# Minibinder mutations against a Corynebacterium histidine phosphatase family protein

The target is a histidine phosphatase family protein from Corynebacterium.

Target sequence: MSATSRQGRIILARHGETYANKNRVLDTFPPGAELTEQGQQQAYALGDKLVEFSGEHLGQIYCGLAIRAQQTAMRAAERFRDSSGRALGRVLVREGVHEISAGDLEGSTDPEDAALYLDYFYRRLCGEQAALPGGESLRAILSRYLPVLVEMLNEHVDAGRDAVLVNHGAISRTVASHACGLEPEFARDHRLENCGLIVLEPRGQLFGSWTLTHWSDTPVEELGKA

Starting binder sequence: MGYSLDTSIRGVLSLYSIHKGSDELGKVVANFIIKQANENSEFRDFLESKGFSVDDFSDDDDIEDKVDEVIEALKKEYKKRQ

Structure prediction before any mutation:
Amino acid sequence: MSATSRQGRIILARHGETYANKNRVLDTFPPGAELTEQGQQQAYALGDKLVEFSGEHLGQIYCGLAIRAQQTAMRAAERFRDSSGRALGRVLVREGVHEISAGDLEGSTDPEDAALYLDYFYRRLCGEQAALPGGESLRAILSRYLPVLVEMLNEHVDAGRDAVLVNHGAISRTVASHACGLEPEFARDHRLENCGLIVLEPRGQLFGSWTLTHWSDTPVEELGKA
Amino acid sequence: MGYSLDTSIRGVLSLYSIHKGSDELGKVVANFIIKQANENSEFRDFLESKGFSVDDFSDDDDIEDKVDEVIEALKKEYKKRQ
Repeated sequence: MSATSRQGRIILARHGETYANKNRVLDTFPPGAELTEQGQQQAYALGDKLVEFSGEHLGQIYCGLAIRAQQTAMRAAERFRDSSGRALGRVLVREGVHEISAGDLEGSTDPEDAALYLDYFYRRLCGEQAALPGGESLRAILSRYLPVLVEMLNEHVDAGRDAVLVNHGAISRTVASHACGLEPEFARDHRLENCGLIVLEPRGQLFGSWTLTHWSDTPVEELGKA
Repeated sequence: MGYSLDTSIRGVLSLYSIHKGSDELGKVVANFIIKQANENSEFRDFLESKGFSVDDFSDDDDIEDKVDEVIEALKKEYKKRQ
């Protein structure tokens, strides 16, 4: 019938600012640090952002196990209800979507350890199965994350609705890069701000062939060549 | 709502692609096929219609070959639905 049916979207949202972000601590393993006061305000504003991006098409908010992801999701859901007049039901907490493990570097404030974390992040964008000591490979990361994406497709996105997953910076960028087949340098060079959105359109395609539409709230067309 | 056959097919094929060339390919993909069959009756019915059973993955020695057979059936169905 319609040749222009709405494409459902997976929206990956980074949690709000935490005390670990503020103090530059590698904090990846749940439950992790809580939101700062600024992080709480960012989470609340995320609710308004979701009204703007999805409005009536938003079907569900999901989040990971980390306290910062849960705090962000719950504040955003509260504001979405208050701003739009529509309640989404309970935020759904899921395993498998926590931040990419820092391994033996967990808790470090050493800038050289942060640089090593970022080096391995980039190597995984390039397709390497690189893992920090005590950490995880690209395959392990994608394998724990994909089942939640498949649930989001099943319950909402394949029916033309949007679903939001509140999770983390490095893992959102890594997953989006591989889901859409992005150049590694794109995901390396474009940050994801706290409560920023990466928006993906699967369009009934296999992982690897999805369409990126926004990165940290910015339409990809505005980021040079998408 | 409802779990559709299309979504489970895409999920399994996507995971297979992620693990292709890995020593863990058969085990990881088989476990996900089982999970999808348990959560999605259309997917379970499809597998059974092609002669597969989730119990077929109990023999670790043949698991990769059995996964490959399922993947070929899923690829055919995926192409038909595009």

All structures and effects on binding described here are computational predictions, not measurements.

## Phe32Arg + Tyr78Arg + Gln82His

Predicted affinity is essentially unchanged, and the starting design is kept. Binder Phe32 lies against target Pro147 and Val150, whereas Arg32 finds no lasting partner. Arg78 preserves the tyrosine's contact with target Leu206 and adds a hydrogen bond to the backbone of target Gly204. His82 gives up a marginal contact with target Gln205. Gains and losses may cancel.

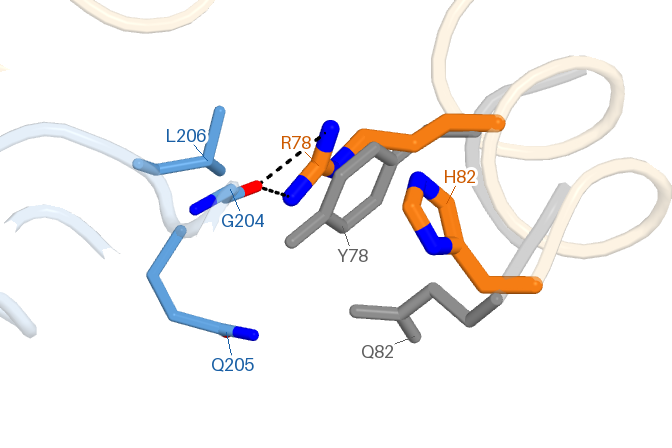
Tyr78Arg and Gln82His near target Gly204, Gln205 and Leu206, with old side chains in gray, new ones in orange and target residues in blue. Here and below, any dashes link polar atoms that lie close in one sampled model; a bond that most other predictions lack is treated as absent in the text.

## Tyr3Ser

This design is a poorer predicted binder and is dropped. Tyr3, in the binder's N-terminal loop, rests on target Asn154 and Glu155 and hydrogen-bonds to the latter. The serine variant cannot be placed reliably on the target. Serine retains a hydroxyl but probably lacks the ring's reach and packing surface.

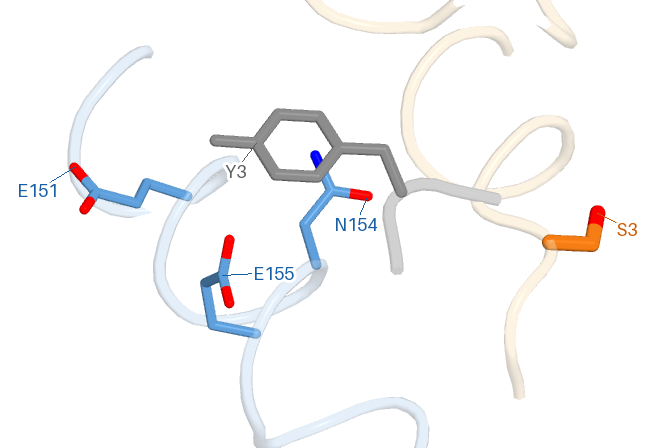
Tyr3Ser, overlaid on the earlier pose, near target Glu151, Asn154 and Glu155.

## Met1Glu + Leu13Pro + Ser14Thr

The modelled interface deteriorates sharply, so the starting design stands. Binder Met1 originally touches target Glu155, Leu13 grazes target Leu206, and Ser14 hydrogen-bonds to the backbone of target Phe207. The variant's binding position is uncertain. Proline could disrupt the binder's first helix and Glu1 could repel target Glu155, but these effects cannot be separated.

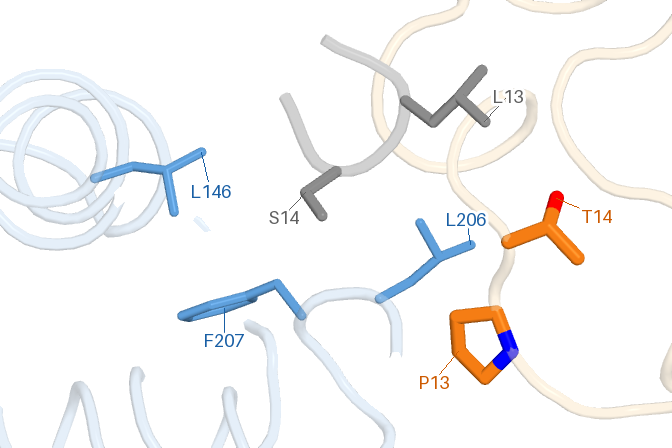
Ser14Thr and Leu13Pro, overlaid on the earlier pose, near target Leu146, Leu206 and Phe207.

## Gln82Ala

Predicted affinity holds steady, and the mutation is not adopted. The binder's C-terminal glutamine only brushes target Gln205, and alanine loses that contact, which appears to contribute little.

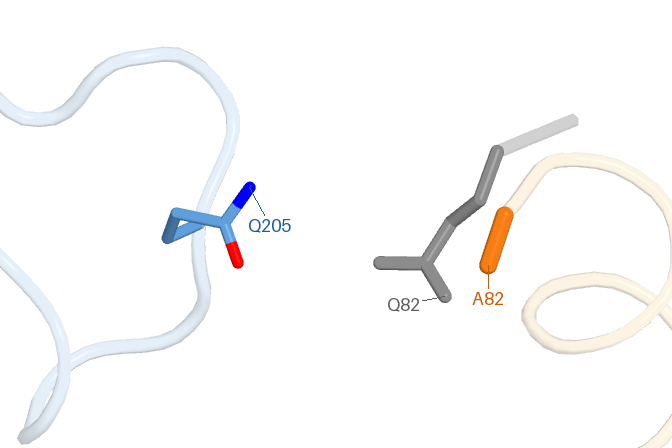
Gln82Ala beside target Gln205.

## Arg10Lys + Ser14Ala + Lys35Trp

This design is expected to be a much weaker binder and is discarded. Binder Arg10 forms a salt bridge with target Asp158 and lies along the target loop from Gly204 to Leu206, while Lys35 has no stable contact. No dependable binding mode emerges for the variant. Lysine keeps the charge but lacks arginine's broad, flat tip, and Ala14 has no hydroxyl for the backbone of target Phe207. Either loss could matter.

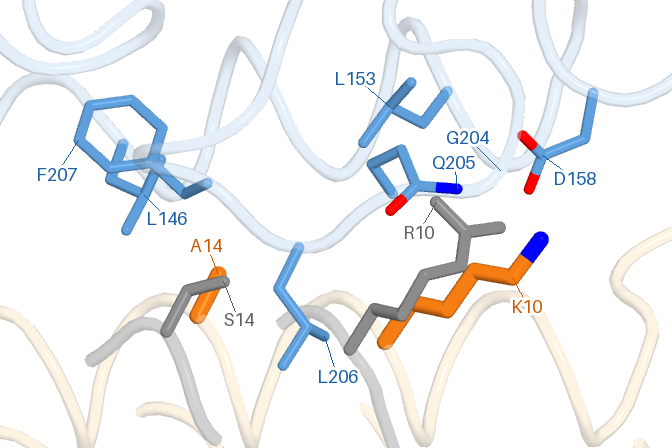
Arg10Lys and Ser14Ala near target Leu146, Asp158 and the loop from Gly204 to Phe207.

## Leu15Phe

Predicted affinity rises substantially, making this the best design so far and the basis for further mutations. In the binder's first helix, Leu15 sits against target Ser143 and Leu146. Phenylalanine keeps both contacts and also reaches target Pro147. The larger ring probably covers this mostly nonpolar patch more fully, outweighing lost packing between binder Ile18 and target Arg139.

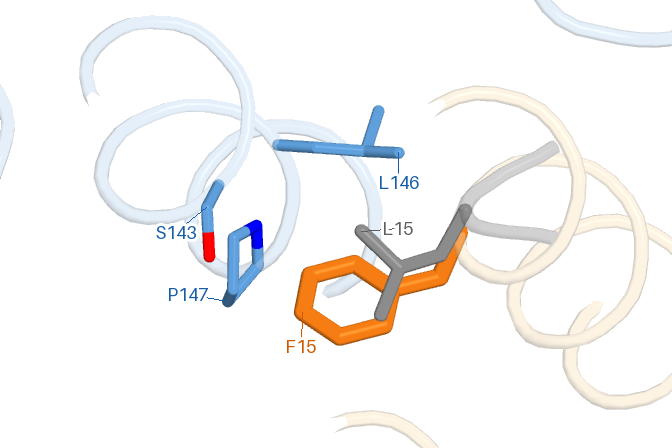
Leu15Phe against target Ser143, Leu146 and Pro147.

## Met1Gln

The design is a poorer predicted binder than the best design so far, which is retained. With Phe15 present, neither Met1 nor Gln1 contacts the target consistently. Binder Ile18 regains packing with target Arg139, while binder Ser14 loses packing with target Phe207. These shifts do not clearly explain the decline.

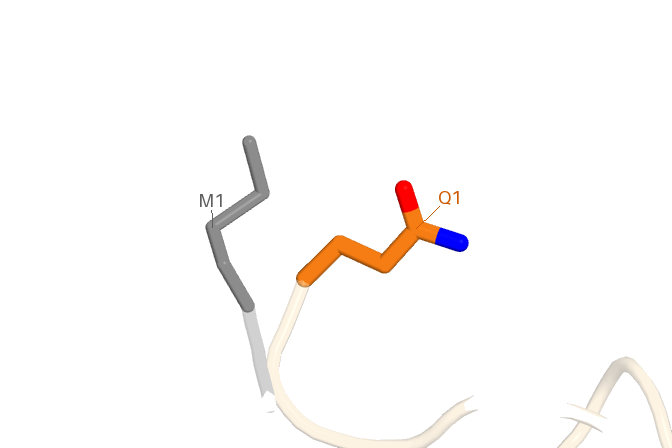
Met1Gln, with no target residue close enough to be drawn.

## His19Leu

Predicted affinity falls steeply, and histidine is kept. At the end of the binder's first helix, His19 lies against target Arg139 and hydrogen-bonds to target Ser143. Leucine maintains the packing but cannot make the hydrogen bond. The backbone bond from binder Ile18 to Arg139 also disappears, although binder Lys20 forms one. Position 19 seems to need a hydrogen-bonding group as well as bulk.

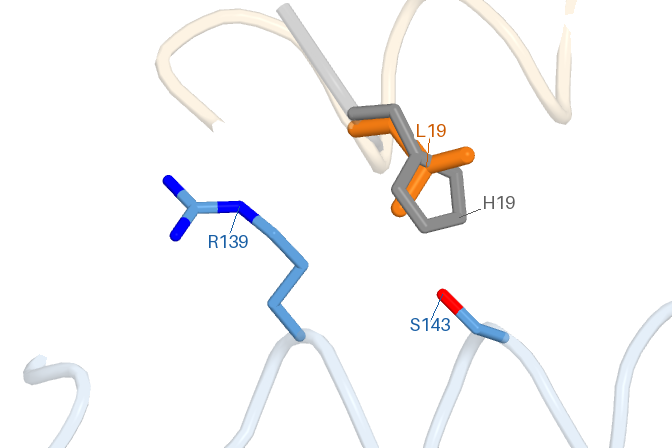
His19Leu beside target Arg139 and Ser143.

## Thr7Asp

The modelled interface deteriorates greatly, and the mutation is rejected. Thr7, early in the binder's first helix, nestles against target Leu153, Asn154 and Asp158 and hydrogen-bonds to Asp158. The variant has no well-defined placement. Aspartate removes threonine's hydroxyl and methyl groups and would put a negative charge beside target Asp158, a likely source of repulsion.

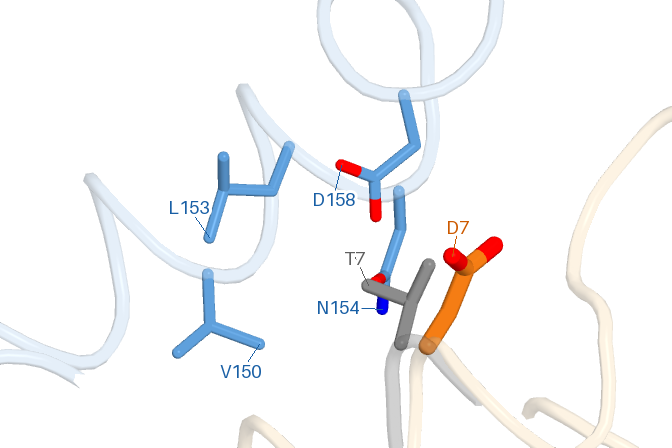
Thr7Asp, near target Val150, Leu153, Asn154 and Asp158.

## Met1Gln + His19Trp + Ser53Thr

Predicted affinity falls, leaving the Leu15Phe design in place. Binder Trp19 preserves histidine's packing on target Arg139 and its hydrogen bond to target Ser143, and now packs against that serine too. Gln1 skims target Glu155, and position 53 remains out of contact. Binder Tyr3 moves from target Glu155 toward Val150 and Glu151. The contacts offer no clear cause, though Met1Gln is also unfavorable alone.

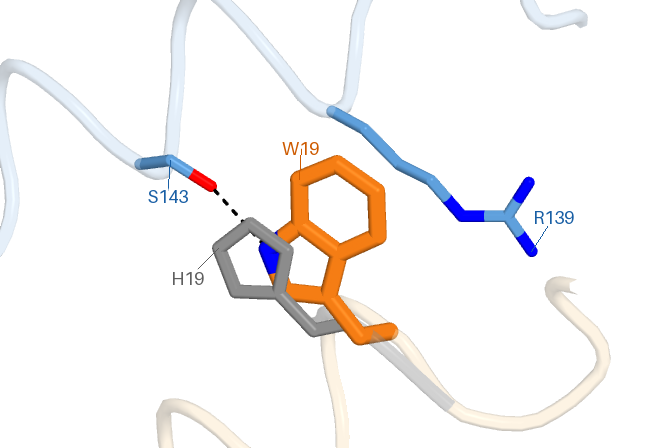
His19Trp beside target Arg139 and Ser143.

## Tyr3Asn + Phe32Arg + Tyr78Phe

This is a far poorer predicted binder and is set aside. Binder Asn3 hydrogen-bonds to target Asn154 but loses the tyrosine's packing and its bond to target Glu155. Arg32 leaves target Val150 and scarcely reaches Pro147, while Phe78 still meets target Leu206. Because Phe32Arg is tolerated in an earlier combination and Tyr3Ser is unfavorable alone, the missing ring at position 3 is a plausible contributor.

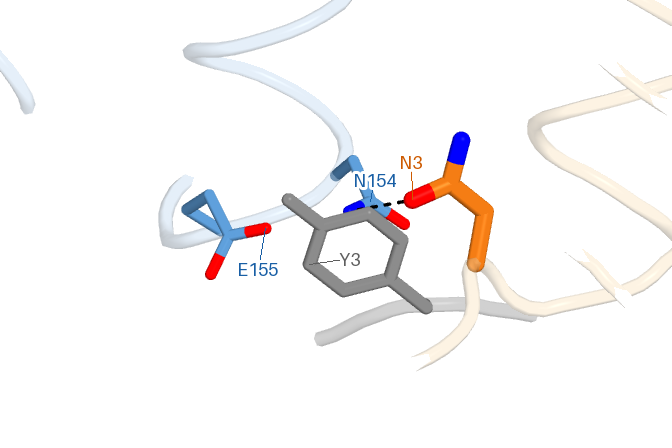
Tyr3Asn near target Asn154 and Glu155.

## Gly2Leu + Tyr3Asn + Phe32Asn

Predicted affinity falls by a wide margin, and none of these mutations is kept. Binder Leu2 reaches target Asp158, where glycine has no lasting contact, but both asparagines lose the target contacts of the rings they replace. Binder Phe15 also parts from target Pro147. One leucine against an acidic residue probably cannot make up for so much lost packing.

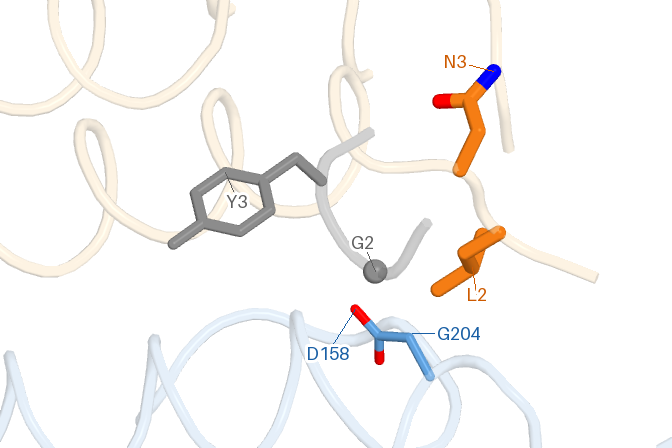
Tyr3Asn and Gly2Leu near target Asp158 and Gly204, with the old binder overlaid on the new pose.

## Gln36Met + Asp60Ser + Asp68Leu

The modelled interface is about as good as before, and the best design so far is unchanged. In the binder's second helix, Gln36 lightly touches target Val150 and Asn154, and methionine retains only the faint Val150 contact. Positions 60 and 68, in the fourth helix, do not engage the target before or after. The neutral result fits these peripheral locations.

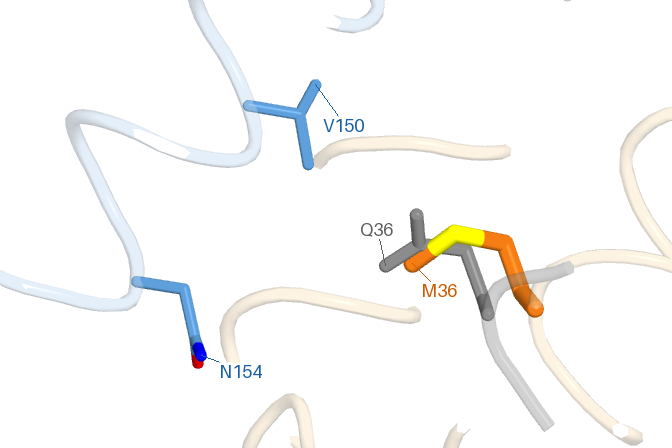
Gln36Met near target Val150 and Asn154.

## Gly2Phe + Arg10Leu + Ser22Tyr

A much weaker binder is expected, so the design is abandoned. Leucine at binder position 10 can reproduce neither arginine's salt bridge to target Asp158 nor its hydrogen bond to the backbone of target Gly204. Bulky rings also replace Gly2, which has no stable contact, and Ser22, which touches target Arg139. The complex is no longer modelled with confidence. Losing Arg10 is a likely cause, though it is not isolated.

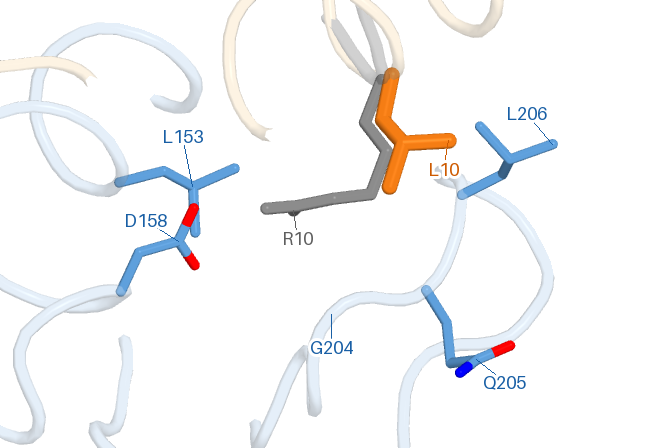
Arg10Leu, overlaid on the earlier pose, near target Asp158, Gly204, Gln205 and Leu206.

## Met1Gln + His19Trp + Gln36Met

The modelled interface improves, and this becomes the best design so far. Binder Trp19 packs on target Arg139 and hydrogen-bonds to target Ser143 as histidine does, presumably through its ring NH. Neither Gln1 nor Met36 holds a target contact. Binder Tyr3 exchanges target Glu155 for Val150 and Glu151, and the backbone of binder Ser4 bonds to target Asn154.

The same N-terminal shifts occur in the less favorable Met1Gln + His19Trp + Ser53Thr design. The contacts therefore do not explain the gain, and no single mutation can be credited.

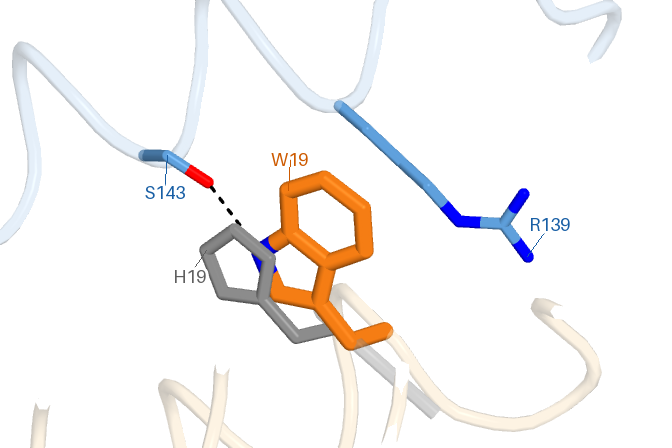
His19Trp next to target Arg139 and Ser143.

## Thr7Phe + Ser22Gln + Tyr78Ala

This design is a markedly poorer predicted binder and is not retained. Beforehand, binder Thr7 hydrogen-bonds to target Asn154 and Asp158, Ser22 touches target Arg139, and Tyr78 rests on target Leu206. The variant has no convincing bound arrangement. Phe7 cannot make threonine's side-chain hydrogen bonds and may crowd the site, while Ala78 is probably too short to reach Leu206. Their separate contributions are unknown.

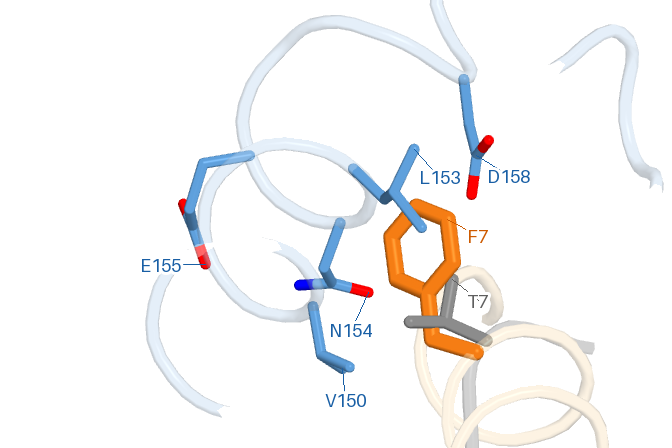
Thr7Phe, overlaid on the earlier pose, near target Leu153, Asn154 and Asp158.

## What the predictions favor

The best design overall carries Met1Gln + Leu15Phe + His19Trp + Gln36Met. It is expected to be a much stronger binder than the starting design, and its interface is modelled with confidence.

Final binder sequence: QGYSLDTSIRGVLSFYSIWKGSDELGKVVANFIIKMANENSEFRDFLESKGFSVDDFSDDDDIEDKVDEVIEALKKEYKKRQ

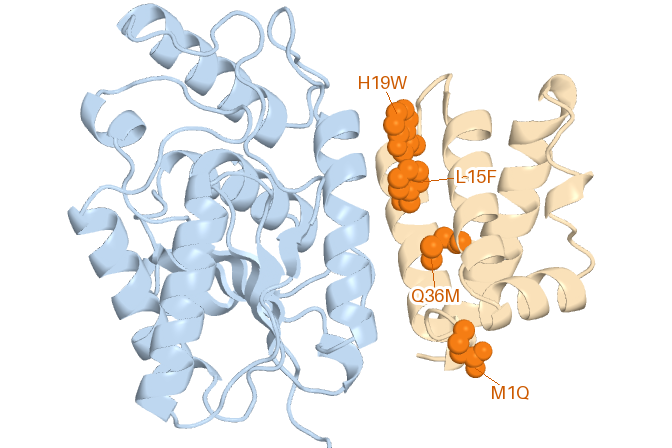
The final complex, with the target in pale blue, the binder in pale orange and side chains that differ from the start as orange spheres.

The binder's first helix carries most of the interface. The clearest predicted gain comes from phenylalanine at position 15, over target Ser143 and Leu146. Beside it, binder Ile18 packs on target Arg139, Leu142 and Leu146, and position 19 favors a ring that can hydrogen-bond to target Ser143, either histidine or tryptophan.

At the other end of that helix, the predictions favor a small hydroxyl side chain at position 7, facing target Asn154 and Asp158. They also support keeping Arg10 paired with target Asp158 and Ser14 bonded to the backbone of target Phe207, although both are changed only in combinations. Tyrosine at binder position 3 and a large side chain at 78, against target Leu206, flank the helix.

The predictions argue against a negative charge beside target Asp158, a purely nonpolar side chain at binder position 19 and small polar replacements for Tyr3. Proline within the first helix is probably also best avoided. Binder positions 60, 68 and 82 appear tolerant of change.